Interviewer: Which surface of the target does the binder cover?

Designer: A patch of beta strands and an adjoining loop on a regulatory protein from Pseudomonadota. The binder is a nanobody that reaches it with all three CDR loops.

Interviewer: The target sequence is: MRKLRRDFLVATADIDWIQASGNYVNLHVRGHDYPLRSTMAAIEARLDPAGFVRIHRSYLVNLGQVQAIEPIDSGDARVHLRDATVLPCSRSHLAGFRAHAGQGAVTPKTDPLMA

The starting nanobody is: QVQLVESGGGLVQAGDSLRLSCAASGRTSSSFFMGWFRQALGKEREFVAVITWSIGNTYYTDSVKGRFTISRDNAKNTVYLQMNSLKPEDTAVYYCARDGGDPVGNRRGEKDYKYWGQGTQVTVSS

In silico complex, binder last:
Amino acid sequence: MRKLRRDFLVATADIDWIQASGNYVNLHVRGHDYPLRSTMAAIEARLDPAGFVRIHRSYLVNLGQVQAIEPIDSGDARVHLRDATVLPCSRSHLAGFRAHAGQGAVTPKTDPLMA
Amino acid sequence: QVQLVESGGGLVQAGDSLRLSCAASGRTSSSFFMGWFRQALGKEREFVAVITWSIGNTYYTDSVKGRFTISRDNAKNTVYLQMNSLKPEDTAVYYCARDGGDPVGNRRGEKDYKYWGQGTQVTVSS
Repeated sequence: MRKLRRDFLVATADIDWIQASGNYVNLHVRGHDYPLRSTMAAIEARLDPAGFVRIHRSYLVNLGQVQAIEPIDSGDARVHLRDATVLPCSRSHLAGFRAHAGQGAVTPKTDPLMA
Repeated sequence: QVQLVESGGGLVQAGDSLRLSCAASGRTSSSFFMGWFRQALGKEREFVAVITWSIGNTYYTDSVKGRFTISRDNAKNTVYLQMNSLKPEDTAVYYCARDGGDPVGNRRGEKDYKYWGQGTQVTVSS
């Protein structure tokens, strides 16, 4: 379990998606928002890159929560999550996102039971 | 302008099925979502189901999963709610709803829907 904020515990595997909001990032966990003073770059560096993908300058998504990708005419896309949330995916992030999503590769963090 | 007209409500017995229809009039874009909400007497209106028009993906509130199916017919500009294995707890006024043109957001919240039908009563007796 990775702790992202000193005054409460949030398991990173439980985070559904993350949004930049001014001087904060909002961690969306099972329908609840947990604001954290941070940047998207700083939060991204603390997350497992096999499980989370930057889809927009303001959004990170848990790949396990993605239901569908909706391409749009601009070359951007919309990412549909299992909880009915829809997030923007910019054209510049789309190729990397498709590669992760299309492989279905969860190279899991290997958390041995005895660690 | 978009107008939504629901039909198909009525009185049924527990275990029965019922199909609601919602006909949309006016011009539609290829990037919108339509859904169903319901309001039981003395309760707040709650989300039931949603479908994304362009790609057809769906989402259901937990209490109706496996019993209700939302679908669409592009030619008729119509959304349906097939309600199977109805329970007395499903008794409510059912409202059809549609977004205002920006589909980014949480599709379960009333605030993401701009256009609403008049509602149709569904009553399930035990």

Designer: Numbering runs sequentially along each chain, not by an antibody scheme. All structures and binding outcomes here are computed, not measured.

Interviewer: What happens with S29F and T52N?

Designer: Computed binding goes up sharply, and this mutant becomes the working design. In CDR2, Asn52 lies against target His80 as threonine did, while CDR1 position 29 has no lasting contact either way. Elsewhere, binder Phe33 settles against target His80 and Val86, binder Tyr59 gains a hydrogen bond to target Gln67, and binder Pro103 leaves target Arg78. The loops may sit better overall, but neither change can be credited alone.

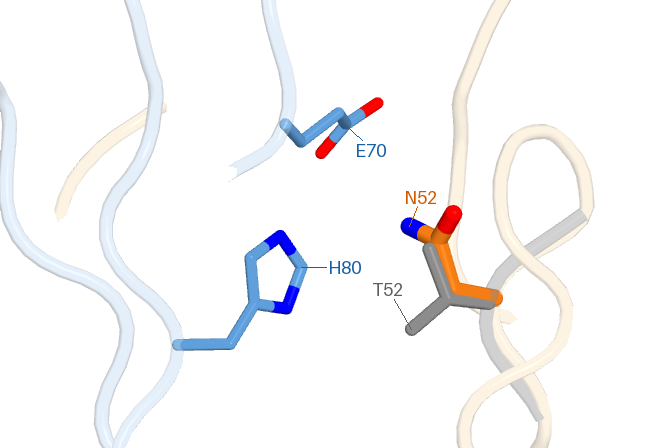
T52N near target Glu70 and His80, with the old binder laid onto the new pose, the old side chain gray, the new one orange and target residues blue. Only one of the repeated predictions is pictured each time, with dashes for its possible hydrogen bonds; the text follows the consensus of the predictions, so the two can differ.

Interviewer: What about S31L with R108Q?

Designer: Predicted binding is much weaker. Ser31 in CDR1 hydrogen-bonds to target Glu70 and Arg78; leucine only rests against them and Ile72, probably a poor trade beside charged groups. In CDR3, Gln108 touches target Ala84 as arginine did. Binder Asn57 also loses its hydrogen bond to target His80.

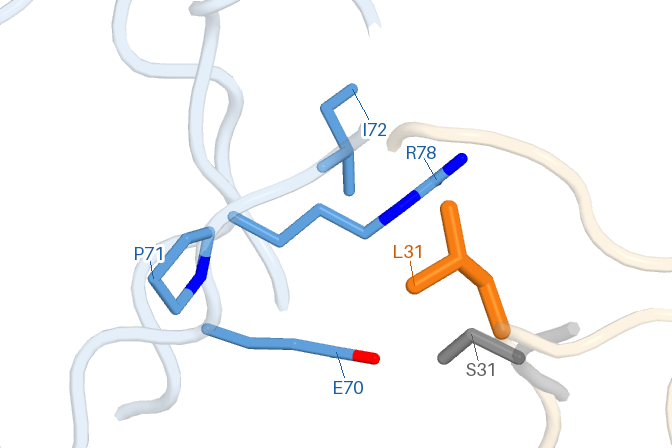
S31L beside target Glu70, Ile72 and Arg78.

Interviewer: And S30G with N57I?

Designer: The pair is predicted to strengthen binding, and both are kept. In CDR2, Ile57 replaces asparagine's hydrogen bonds to target Gln67 and His80 with packing against them, and binder Tyr59 loses its bond to that glutamine. Covering this surface may be worth more than bonds that water can also supply. CDR1 position 30 makes no regular contact, though glycine could alter the loop's shape.

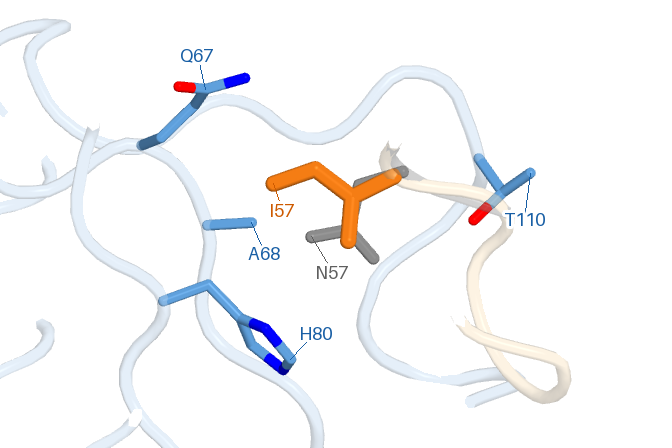
N57I beside target Gln67 and His80.

Interviewer: How do N52K and S54N fare?

Designer: Computed binding goes down steeply. Binder Asn52 only grazes target Glu70 and His80, whereas lysine forms a salt bridge with the first and leans on the second. Binder Asn54 keeps serine's hydrogen bond to that glutamate. These contacts don't explain the loss, although two larger side chains may crowd the site.

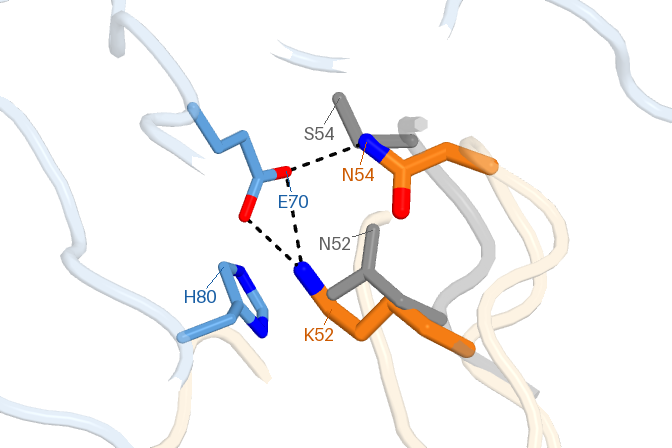
N52K and S54N with target Glu70 and His80.

Interviewer: What do R108S and G109L do?

Designer: This mutant is predicted to bind more tightly and becomes the working design. In CDR3, Arg108 lay against target Ala84 and hydrogen-bonded to the Asp83 backbone; serine just brushes both. Binder position 109 has no stable contact before or after. However, binder Asn106 now nestles against target Ala84 and Thr85, so the benefit may come through the neighbouring stretch of loop.

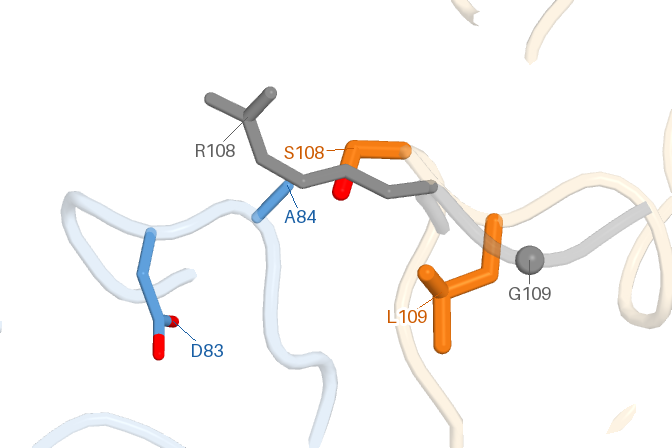
R108S and G109L with target Asp83 and Ala84.

Interviewer: In the same loop, what about G105P and R107S?

Designer: They are expected to hurt badly. Both positions keep their backbone hydrogen bonds, 105 to target Val86 and 107 to target Ala84. Serine adds a bond to that alanine and removes a positive charge near target Arg78, but gives up arginine's packing against the valine. Binder Val104 also leaves target Tyr59 and Pro88, and binder Asn52 loses a bond to target Glu70. Proline's rigidity, the lost arginine or both could be responsible.

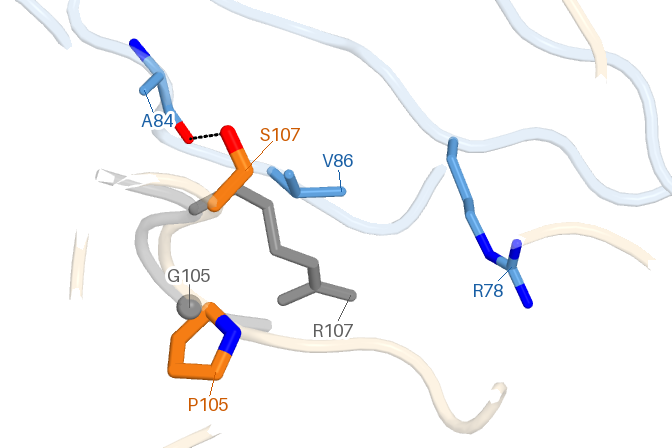
G105P and R107S with target Arg78, Ala84 and Val86.

Interviewer: And restoring two starting residues, with F29S and S108R?

Designer: Predicted binding is about the same, so the working design stands. Binder position 29 still lacks a lasting contact, and Arg108 rests on target Ala84 where serine hardly reached. This suggests that Asn52 and Leu109 matter more than their partners in the earlier pairs, though neither is isolated.

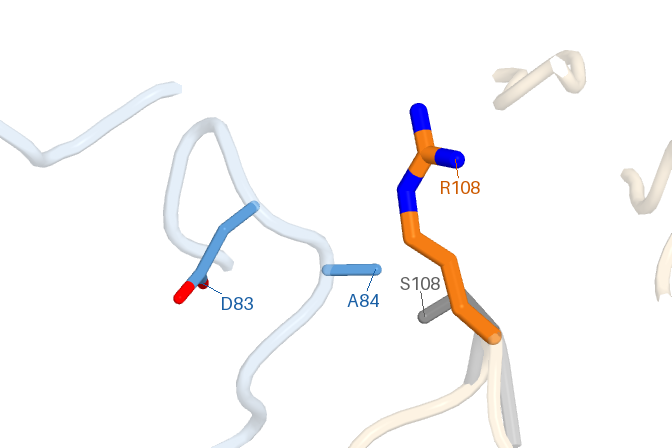
S108R beside target Asp83 and Ala84.

Interviewer: What comes of S31D and I55V?

Designer: The mutant is predicted to bind far more weakly. Binder Ser31 bonds to both target Glu70 and Arg78; aspartate makes a salt bridge to the arginine but puts negative charge beside the glutamate. Binder Asn52 and Ser54 lose their bonds to that glutamate, and binder Gly101 its backbone bond to the arginine. Repulsion is a plausible cause. In CDR2, Val55 still touches target Glu70, though its smaller size may contribute.

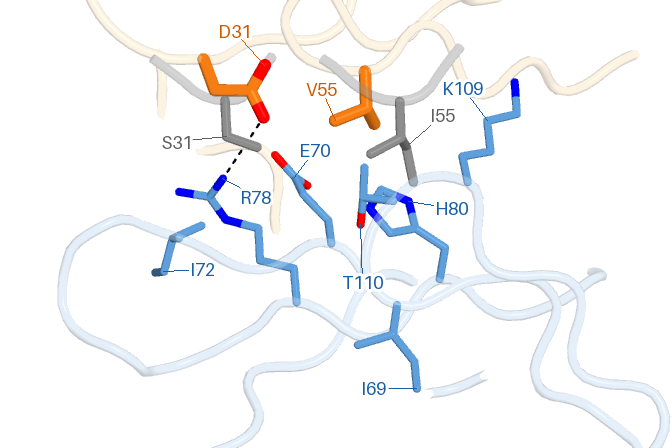
S31D and I55V with target Glu70, Ile72, Arg78 and His80.

Interviewer: How about F33P and I57S?

Designer: Computed binding goes down a long way. In the working design, Phe33 of CDR1 covers target His80, and Ile57 of CDR2 covers target Gln67. The mutant cannot be placed reliably on the target, so its contacts are unknown. Shrinking two hydrophobic side chains presumably removes support, and proline may distort CDR1.

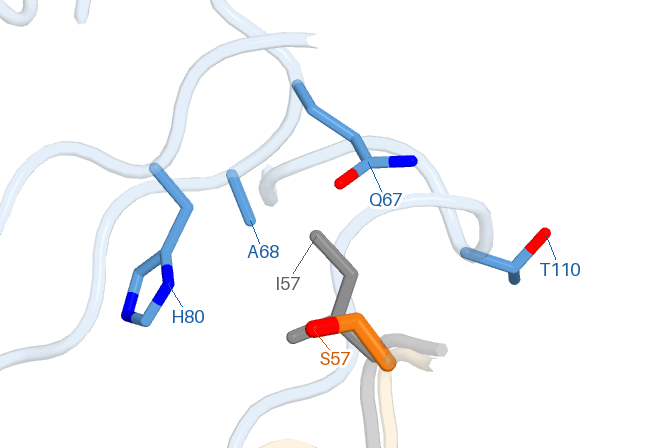
I57S with target Gln67 and His80.

Interviewer: What follows from I55P and V104L?

Designer: They are predicted to weaken binding greatly. Binder Pro55 still meets target Glu70, but the nanobody shifts. In CDR3, Val104 sat against target Tyr59 and Pro88; leucine lies on target Val86, Leu87 and Pro88. New hydrogen bonds form to target Gln67 and His80, while others to target Glu70, Arg78 and Leu81 disappear. Either a stiffer CDR2 or the longer leucine might displace the binder.

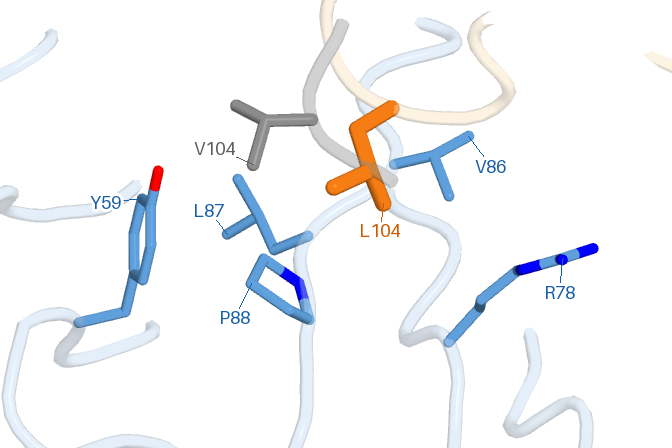
V104L among target Tyr59, Val86, Leu87 and Pro88.

Interviewer: And Y59L with R107S?

Designer: Predicted binding is far weaker. The binder's Tyr59, in CDR2, hydrogen-bonds to the backbone of target Leu81 and lies against target Arg82 and Ala84. Leucine has no hydroxyl and scarcely reaches the alanine. Binder Ser107 keeps the backbone bond to target Ala84 but again loses the packing against target Val86. Binder Gly101 and Asn106 also let go of target Arg78 and Thr85, respectively. Both changes probably cost something.

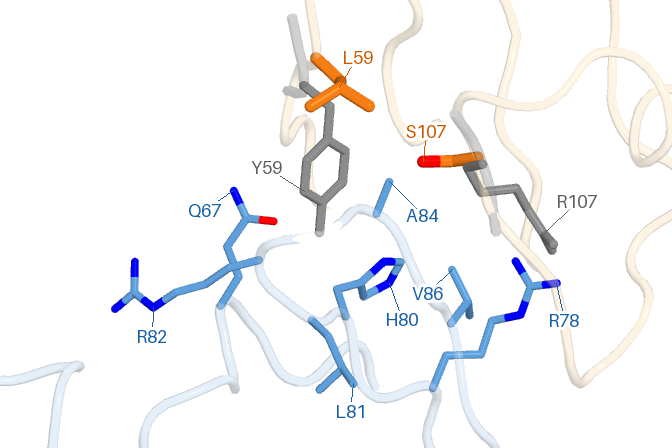
Y59L and R107S with target Leu81, Arg82, Ala84 and Val86.

Interviewer: What of S54T and Y59R?

Designer: These are expected to hurt. Binder Thr54 keeps the hydrogen bond to target Glu70 and adds packing. Binder Arg59 retains tyrosine's contacts with target Leu81 and Ala84, and bonds to target Gln67 and the Arg82 backbone. Binder Asn106 loses its bond to target Thr85. The contacts give no clear explanation, though a flexible arginine may cost more to hold still than a ring.

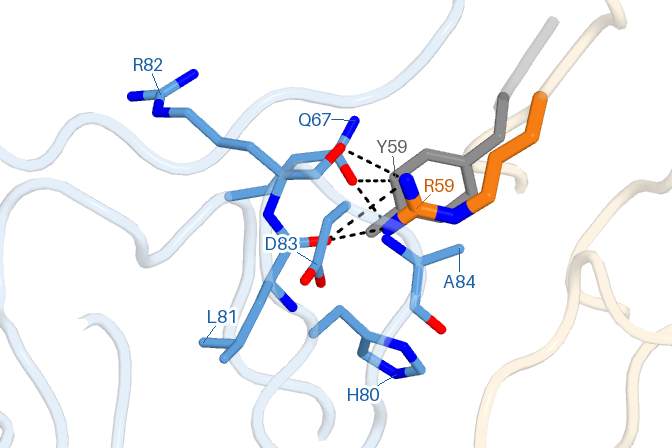
Y59R with target Gln67, Leu81, Arg82 and Ala84.

Interviewer: How do I57Y and Y59W compare?

Designer: Computed binding goes down markedly. Binder Tyr57 extends beyond isoleucine's contact with target Gln67 to target Ala68 and Pro108. Binder Trp59 keeps the bond to target Leu81, adds bonds to target Gln67 and Arg82, and touches target His80. Meanwhile, binder Asn106 stops packing against target Ala84. The added contacts don't account for the result; perhaps two enlarged neighbours compete for room.

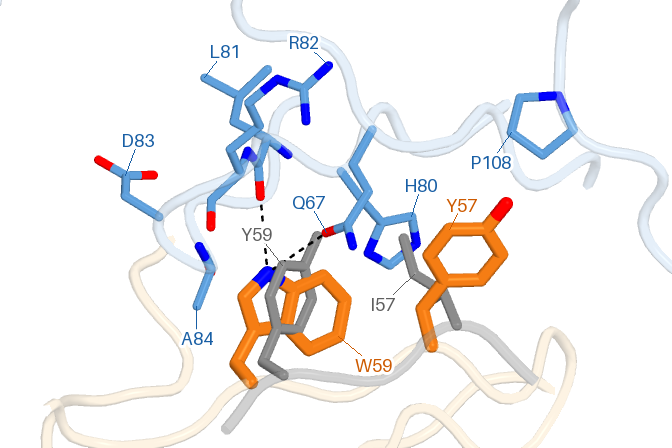
I57Y and Y59W with target Gln67, His80, Leu81 and Pro108.

Interviewer: And Y59D with S108A?

Designer: This mutant is predicted to bind much more weakly. Binder Asp59 loses tyrosine's hold on target Leu81 and Arg82 and only skims target Ala84. Binder Ala108, like serine, makes little contact. Binder Asp99 gains a salt bridge to target Arg78, and binder Arg107 bonds to target Gln67 and His80, but binder Ser31 and Asn106 lose their bonds to target Arg78 and Thr85, respectively. The missing ring seems the likelier cause.

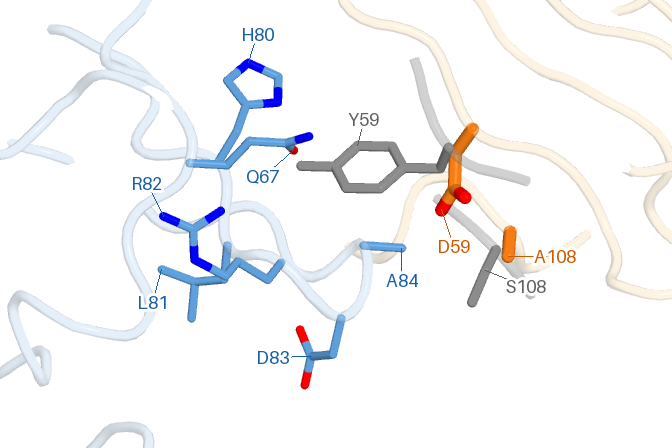
Y59D and S108A with target Leu81, Arg82, Asp83 and Ala84.

Interviewer: What happens with S54N and I55G?

Designer: They are predicted to weaken binding substantially. Binder Ser54 hydrogen-bonds to target Glu70 and binder Ile55 lies against it, but neither replacement holds any contact. Asparagine can make that bond in the N52K mutant, so glycine may be loosening the loop as well as removing packing.

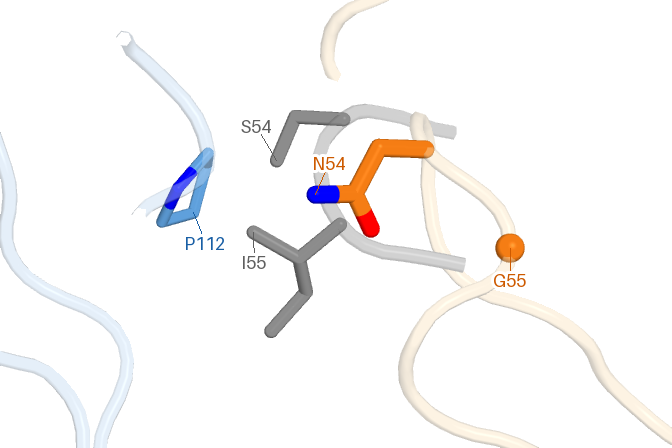
S54N and I55G with target Pro112, the old binder laid onto the new pose.

Interviewer: Which design comes out best overall?

Designer: The one carrying S29F, S30G, T52N, N57I, R108S and G109L. Its predicted binding is far stronger than the starting nanobody's, and its interface is modelled with confidence. Its sequence is: QVQLVESGGGLVQAGDSLRLSCAASGRTFGSFFMGWFRQALGKEREFVAVINWSIGITYYTDSVKGRFTISRDNAKNTVYLQMNSLKPEDTAVYYCARDGGDPVGNRSLEKDYKYWGQGTQVTVSS

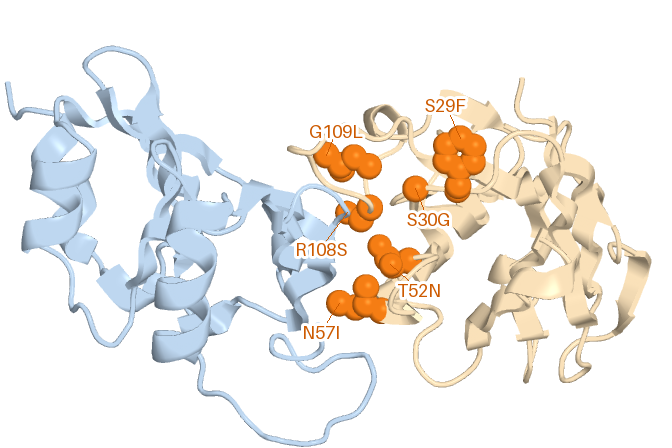
The final complex, with the target pale blue, the binder pale orange and side chains that differ from the start as orange spheres.

Interviewer: So what does this target want from a binder?

Designer: The predictions favor small, neutral hydrogen-bonding side chains around target Glu70: binder Ser31, Asn52 and Ser54, with Ser31 also reaching target Arg78. They favor hydrophobic cover alongside, with binder Phe33, Ile55 and Ile57 on target His80, Glu70 and Gln67, respectively. At binder position 59 they prefer tyrosine, whose ring packs while its hydroxyl can reach the target backbone.

In CDR3, they favor backbone pairing from Gly105 and Arg107 to target Val86 and Ala84, supported by the arginine's long side chain, with binder Asn106 against target Thr85 and a compact binder Val104 against target Tyr59 and Pro88. Binder positions 29 and 108 look more tolerant.

Because the changes come in pairs, individual preferences remain inferences. Still, the predictions argue against new charges near target Glu70, prolines at contacting positions, and either extra bulk or much smaller side chains at binder positions 57 and 59. An added salt bridge or hydrogen bond does not by itself mean stronger predicted binding.